Biochemist: The target is the autotransporter outer membrane beta-barrel domain-containing protein from Enterobacteriaceae, possibly just one domain of it: APANVANLQADTLSARQDAVRLSENDKGGVWIQYFGGKQKHTTAGNASYDLDVNGVMLGGDTRFMTEDGSWLAGVEMSSAKGDMTTMQSKGDTEGYSFHAYLSRQYN

The starting binder is a nanobody, numbered sequentially along its chain: DVQLVESGGGLVQPGGSLRLSCAASGRTSTAPVMGWFRQAPGKAREFVVAITKDGLSIDAVSLEGRFTISRDNAKNTVYLQINSLRPEDTAVYYCASYKNGPNIRLDRVESVEYWGQGTLVTVSS

In silico complex, binder last:
Amino acid sequence: APANVANLQADTLSARQDAVRLSENDKGGVWIQYFGGKQKHTTAGNASYDLDVNGVMLGGDTRFMTEDGSWLAGVEMSSAKGDMTTMQSKGDTEGYSFHAYLSRQYN
Amino acid sequence: DVQLVESGGGLVQPGGSLRLSCAASGRTSTAPVMGWFRQAPGKAREFVVAITKDGLSIDAVSLEGRFTISRDNAKNTVYLQINSLRPEDTAVYYCASYKNGPNIRLDRVESVEYWGQGTLVTVSS
């Protein structure tokens, strides 16, 4: 369950980086992105659980151009809450993240 | 039936502090994200800070942490604490209620659905 929340956080950051990267005129900025959803997971041995994740990520970045592409530099922070239910139990988890990022795009 | 009403502006000396308030009514009282922008004479309106309903906030890096936003959901009011005021902080300060959506460019005026009328802050020598 914590790994699934971390994967959603990473996917959200990757989606932000892709959105800036794919737009020729985007210089970055201050952004917010909500993420989450309901997931069903089955483990080995046929055990299963439901995971309901709700989260928000805030960040700021800037893009600067070079002769052969661009760089994107930024930071993000996020808060997420996951509620997990199995056939026999119910639990919840909370997670915060901070991530600095630097990515390179070539023409 | 939708209003954002700012108050608390005025004349202050450099190094001083000021607290602005923004009372929200109608749909703006439940907005997921609220914030502040400012507009100095002859300049474009610029992002200052934003806050979510759950209290998570982010500010413009150039403001060096001197601007702190808070939100009282019971009073439907957003506050802006401005510390260590400088003459370049002189501007009309606008409360903003952002459009709903799963991703929002917080530093873009196009992302704002409702604006207040503004309150003037003057920092004089």

Where do they meet?

Structural biologist: CDR3 pairs backbone to backbone with the target strand carrying Val30, Ile32 and Tyr34, while CDR2 lies against the target's Leu58. Every structure and outcome here is computed, not measured. Each round is compared with the parent, the best design so far.

Biochemist: What do Thr52Phe and Ile58Val do in CDR2?

Structural biologist: Predicted affinity decreases sharply. Thr52 grazed the target's Ile32 and Tyr34, and Ile58 rested against its Val30 and Gly59. The variant has no reliable pose. Phenylalanine may crowd the strand, but neither mutation is isolated.

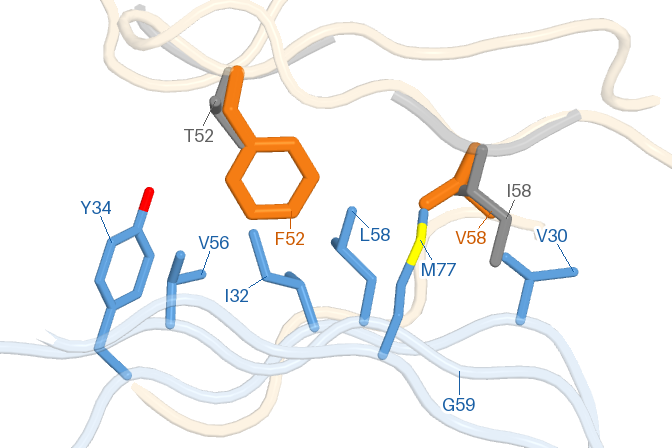
Thr52Phe and Ile58Val overlaid on the parent's pose near target Val30, Ile32 and Tyr34, with old side chains gray, new ones orange and target residues blue. Throughout, dashed lines are the polar contacts of just the one model drawn; some don't hold up in repeat predictions, and the text doesn't count them.

Biochemist: And Ser57Phe?

Structural biologist: Predicted binding is essentially unchanged. Both side chains only skim the target's Leu58 and Met77, so the ring apparently finds little to bury. Serine stays.

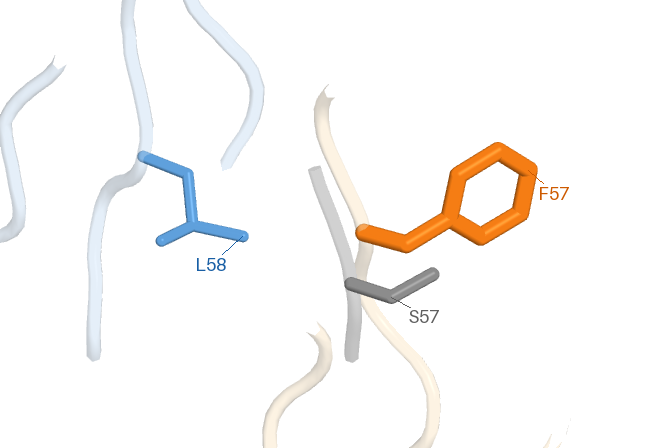
Ser57Phe with target Leu58.

Biochemist: What about Gly101Leu, Pro102Gly and Arg105His in CDR3?

Structural biologist: The trio underperforms in silico, without a trustworthy pose. In the parent, Gly101 brushes the target's Tyr34, Pro102 makes a backbone hydrogen bond with it, and Arg105 forms a salt bridge with the target's Asp26. A looser loop or a lost charge could be responsible.

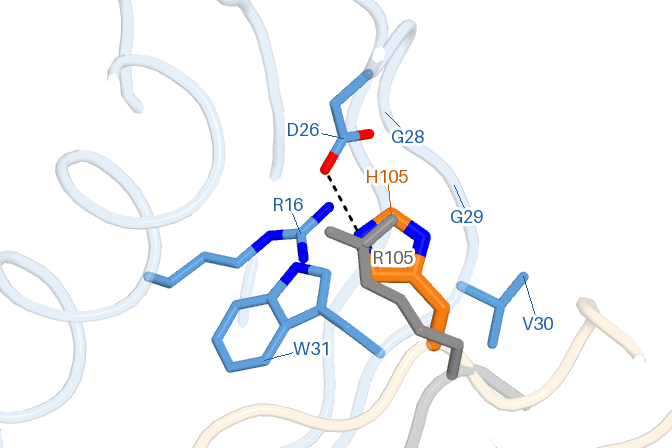
Arg105His with target Arg16, Asp26 and Trp31.

Biochemist: Ser29Asp, Ile58Thr and Ile104Leu?

Structural biologist: Predicted affinity increases, making this the parent. Binder position 29, in CDR1, has no lasting contact either way. Thr58 trades the target's Val30 and Gly59 for its Leu58. Leu104 keeps isoleucine's backbone bond and side-chain contact with target Ile32. The credit can't be divided.

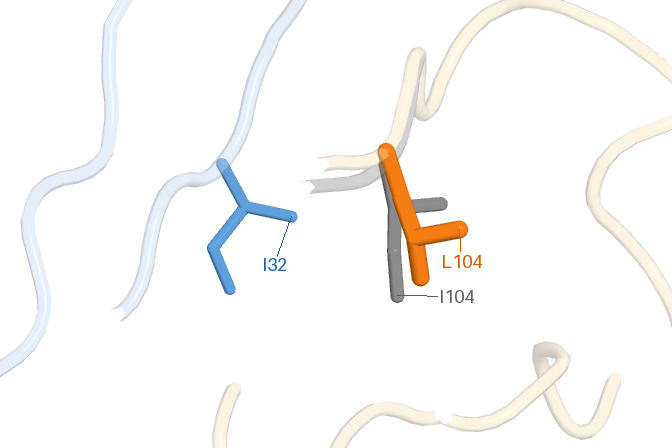
Ile104Leu with target Ile32.

Biochemist: How do Asp54Arg, Gly101Ser and Pro102Ile fare?

Structural biologist: Predicted binding is reduced, and the pose becomes uncertain. Asp54, in CDR2, lay lightly against the target's Val56, and the other two sat by its Tyr34. Charge reversal and loop changes arrive together, leaving the cause open.

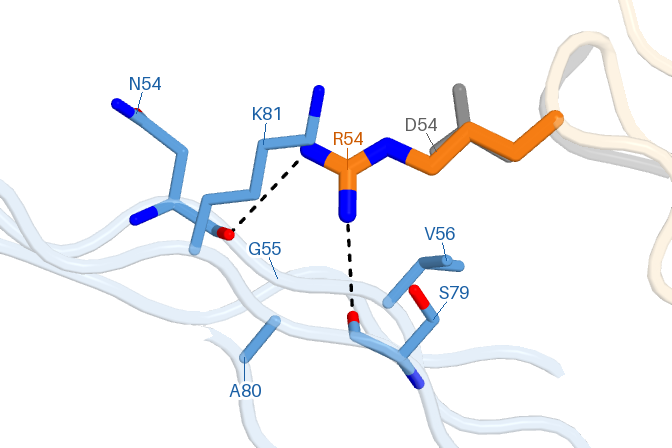
Asp54Arg with target Asn54, Val56 and Lys81.

Biochemist: Leu56Gly with Leu104Ser?

Structural biologist: It underperforms badly in silico, with no dependable pose. The binder's Leu56 covered target Met77 and Ser78, and Leu104 covered target Ile32. Stripping two hydrophobic side chains plausibly leaves too little buried surface.

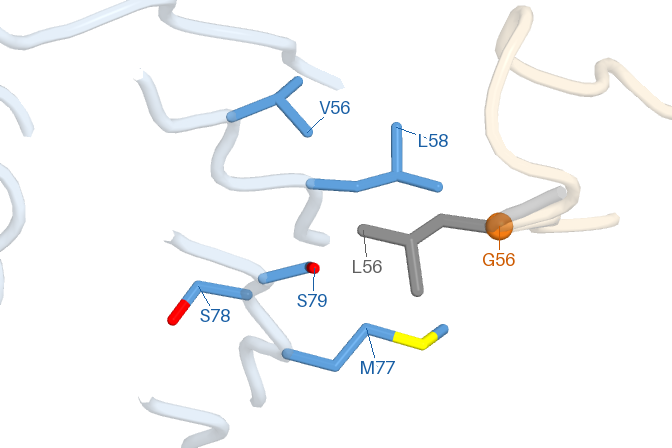
Leu56Gly overlaid on the parent's pose, with target Val56, Leu58 and Met77.

Biochemist: Pro32Val in CDR1, with Leu104Met?

Structural biologist: Predicted affinity decreases. Yet Val32 meets the target's Tyr34 more fully than proline did, Met104 keeps both interactions with target Ile32, and the binder's Leu56 gains target Ser79. The contacts don't explain the loss.

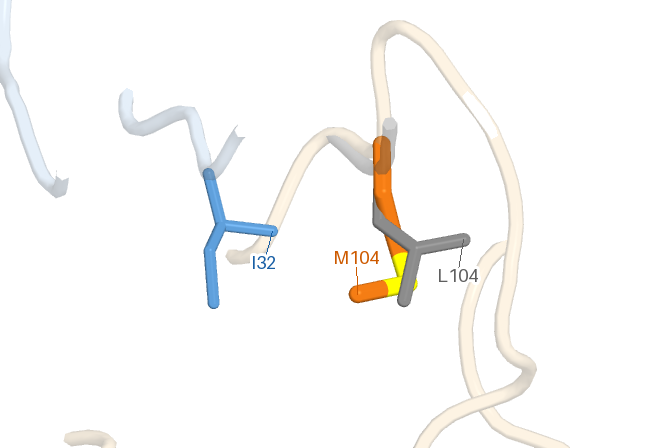
Leu104Met with target Ile32.

Biochemist: What does Gly101Leu do alone?

Structural biologist: It outperforms the parent in silico and is kept. Like glycine, leucine only brushes the target's Tyr34, so the benefit may come from restricting CDR3's flexibility. That points suspicion for the earlier triple mutant toward Pro102Gly or Arg105His, though the parent differed.

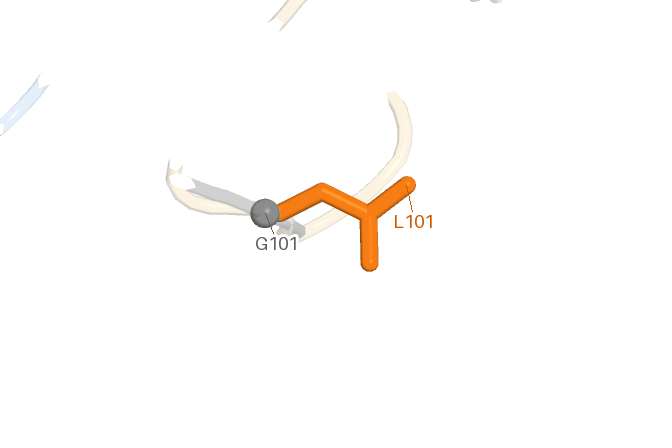
Gly101Leu, with no target residue close enough to draw.

Biochemist: Asp54Glu and Thr58Gly?

Structural biologist: Predicted binding is improved, and both carry forward. The longer Glu54 reaches target Val56 more fully. Gly58 gives up most contact with target Leu58, but the binder's Leu56 gains the target's Val56, Leu58 and Met77. Perhaps removing a side chain lets CDR2 settle closer.

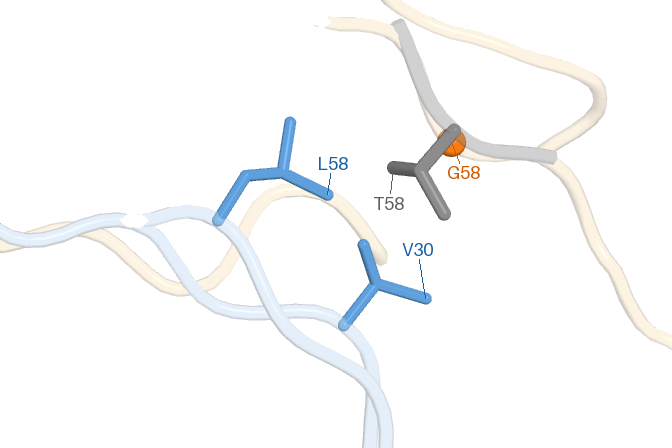
Thr58Gly with target Val30 and Leu58.

Biochemist: Ser57Lys with Pro102Ser?

Structural biologist: Predicted affinity holds about level, so the parent stands. Lys57 stays as peripheral to target Leu58 and Met77 as serine was. Ser102 preserves proline's hydrogen bonds to target Gln33 and Tyr34. These use the binder's backbone, which may be why the ring is dispensable here.

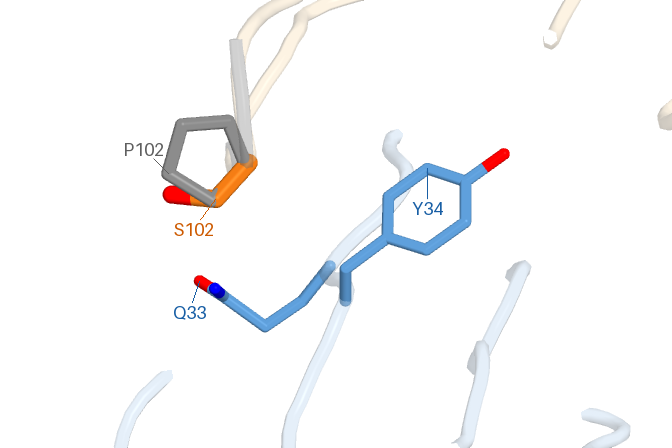
Pro102Ser with target Gln33 and Tyr34.

Biochemist: And Asp29Phe, Glu54Asp and Leu104Ile?

Structural biologist: Predicted binding is greatly reduced. Binder position 29 remains off the interface, Asp54 still touches target Val56, and Leu56 gains target Ser79. Ile104 keeps its backbone bond but loses side-chain contact with target Ile32. Such modest shifts hardly account for the drop.

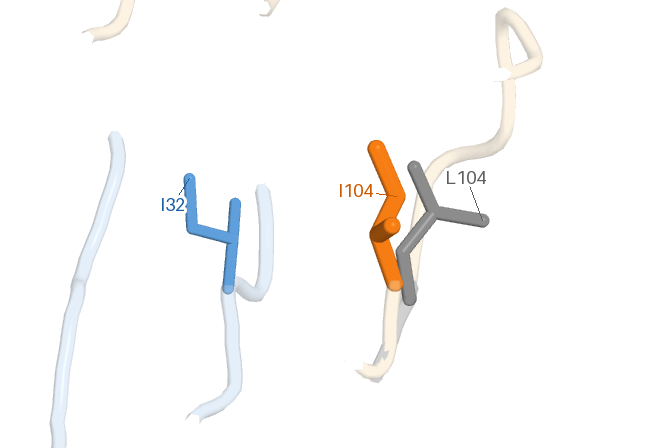
Leu104Ile with target Ile32.

Biochemist: Pro102Met and Asp107Trp?

Structural biologist: Predicted affinity decreases steeply, and no credible pose emerges. Pro102 bonded to target Gln33 and Tyr34. Asp107, farther along CDR3, nestled against target Gly29 and Val30, hydrogen bonding to Val30's backbone. Tryptophan probably suits that close polar contact poorly, though methionine may contribute.

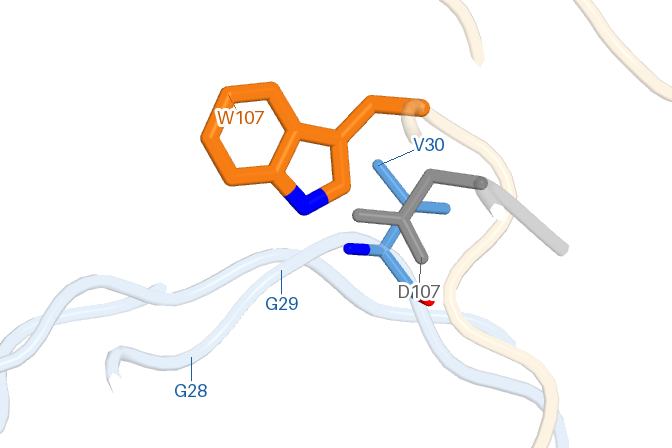
Asp107Trp with target Gly28, Gly29 and Val30.

Biochemist: Asn103Ser with Asp107Pro?

Structural biologist: This pair heavily underperforms in silico, and its placement is unreliable. Asn103, in CDR3, hydrogen bonded to target Gln33 and the backbone of target Ile32. Serine is shorter, and proline lacks Asp107's carboxylate, so either end of the pairing could suffer.

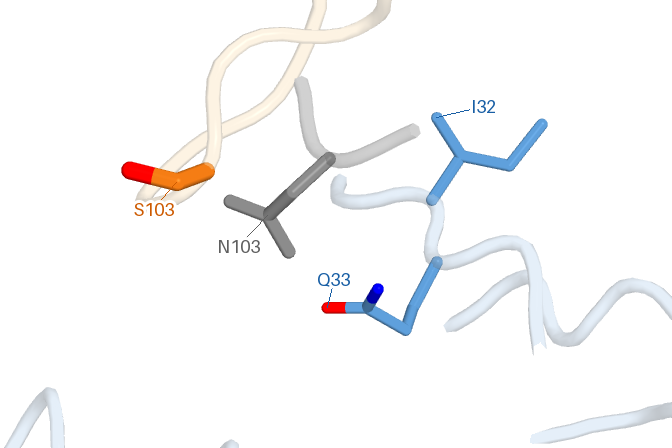
Asn103Ser overlaid on the parent's pose, with target Ile32 and Gln33.

Biochemist: What about Pro32Lys and Arg105Tyr?

Structural biologist: Predicted affinity increases, giving a new parent. Arg105 had its salt bridge and a bond to target Gly28's backbone, but sat near the target's like-charged Arg16. Tyr105 hydrogen bonds to both Arg16 and Asp26, and lies against them and target Gly28, Gly29 and Trp31. A neutral, polar ring plausibly suits these mixed charges.

Meanwhile, Lys32 leans more fully on target Tyr34, and Leu56 gains target Ser79. Asn103 loses its hydrogen bonds and Leu104 its side-chain contact with target Ile32. Neither mutation can claim the gain alone.

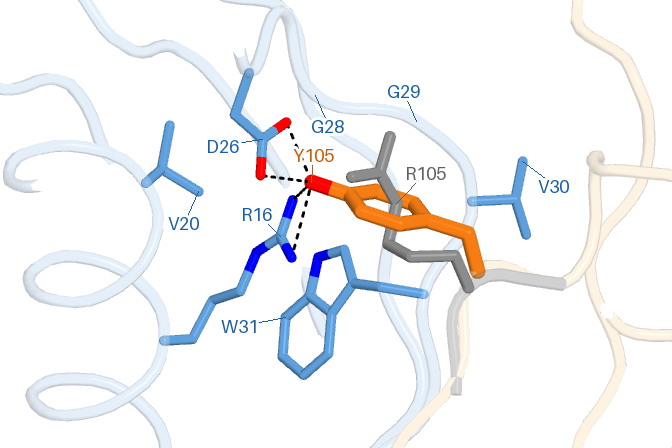
Arg105Tyr with target Arg16, Asp26 and Trp31.

Biochemist: Asp107Met?

Structural biologist: Predicted binding is drastically reduced, with no convincing pose. This isolates position 107. Methionine can't reproduce aspartate's hydrogen bond to the target's Val30 backbone, a likely problem for tryptophan and proline too.

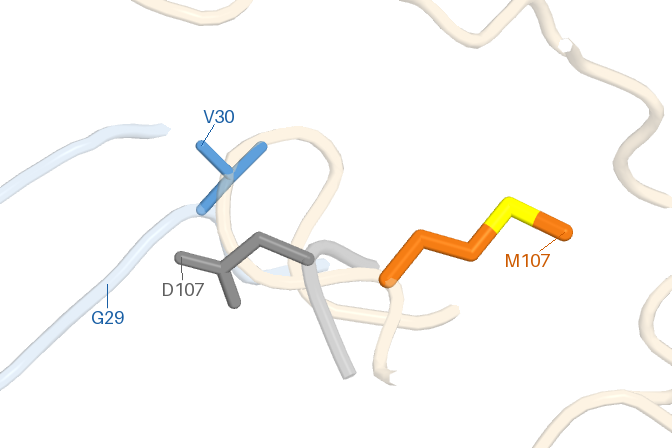
Asp107Met overlaid on the parent's pose, with target Gly29 and Val30.

Biochemist: Leu104Gln and Leu106Trp?

Structural biologist: Predicted affinity decreases markedly, and the pose is in doubt. Leu104 supplied a backbone bond to target Ile32. Leu106 bonded to target Val30's backbone and fitted among the target's Val30, Ile32 and Leu58. Tryptophan may overfill that hydrophobic patch, but glutamine's share is unknown.

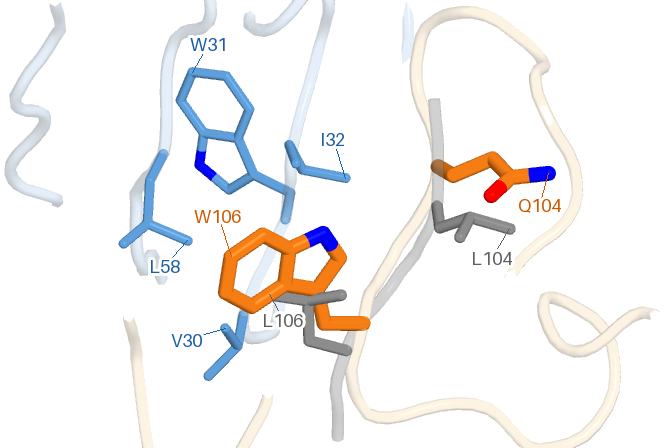
Leu104Gln and Leu106Trp with target Val30, Trp31, Ile32 and Leu58.

Biochemist: Which design is best overall?

Structural biologist: The one carrying Ser29Asp, Pro32Lys, Asp54Glu, Ile58Gly, Gly101Leu, Ile104Leu and Arg105Tyr. It far outperforms the start in silico, with a confidently modelled interface: DVQLVESGGGLVQPGGSLRLSCAASGRTDTAKVMGWFRQAPGKAREFVVAITKEGLSGDAVSLEGRFTISRDNAKNTVYLQINSLRPEDTAVYYCASYKNLPNLYLDRVESVEYWGQGTLVTVSS

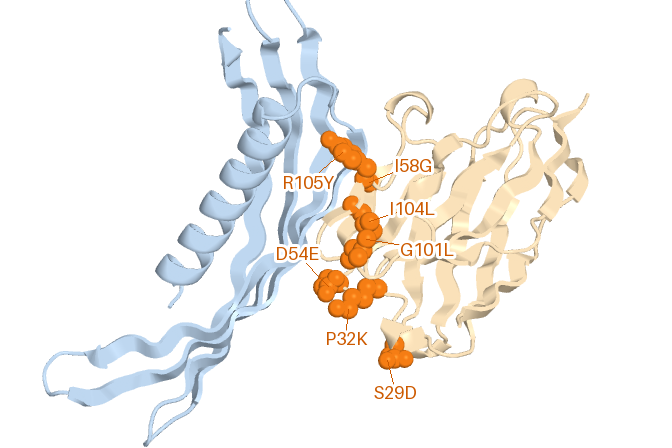
The final complex, with the target pale blue, the binder pale orange and side chains differing from the start as orange spheres.

Biochemist: So what does this target want?

Structural biologist: The predictions favor CDR3 backbone pairing through positions 102, 104 and 106 with the target's Tyr34, Ile32 and Val30. Aspartate at 107 is the clearest side-chain requirement, and Leu101 helps on its own. The best design also has leucine at 104 and 106, tyrosine at 105 beside target Arg16 and Asp26, and Lys32 against target Tyr34.

In CDR2, they favor Leu56 on the target's Val56, Leu58 and Met77 patch, flanked by Glu54 and Gly58, while 57 is tolerant. Avoid replacing Asp107. On weaker evidence from combined mutations, avoid large aromatics at binder positions 52 and 106, glycine at 56, and polar side chains at 104.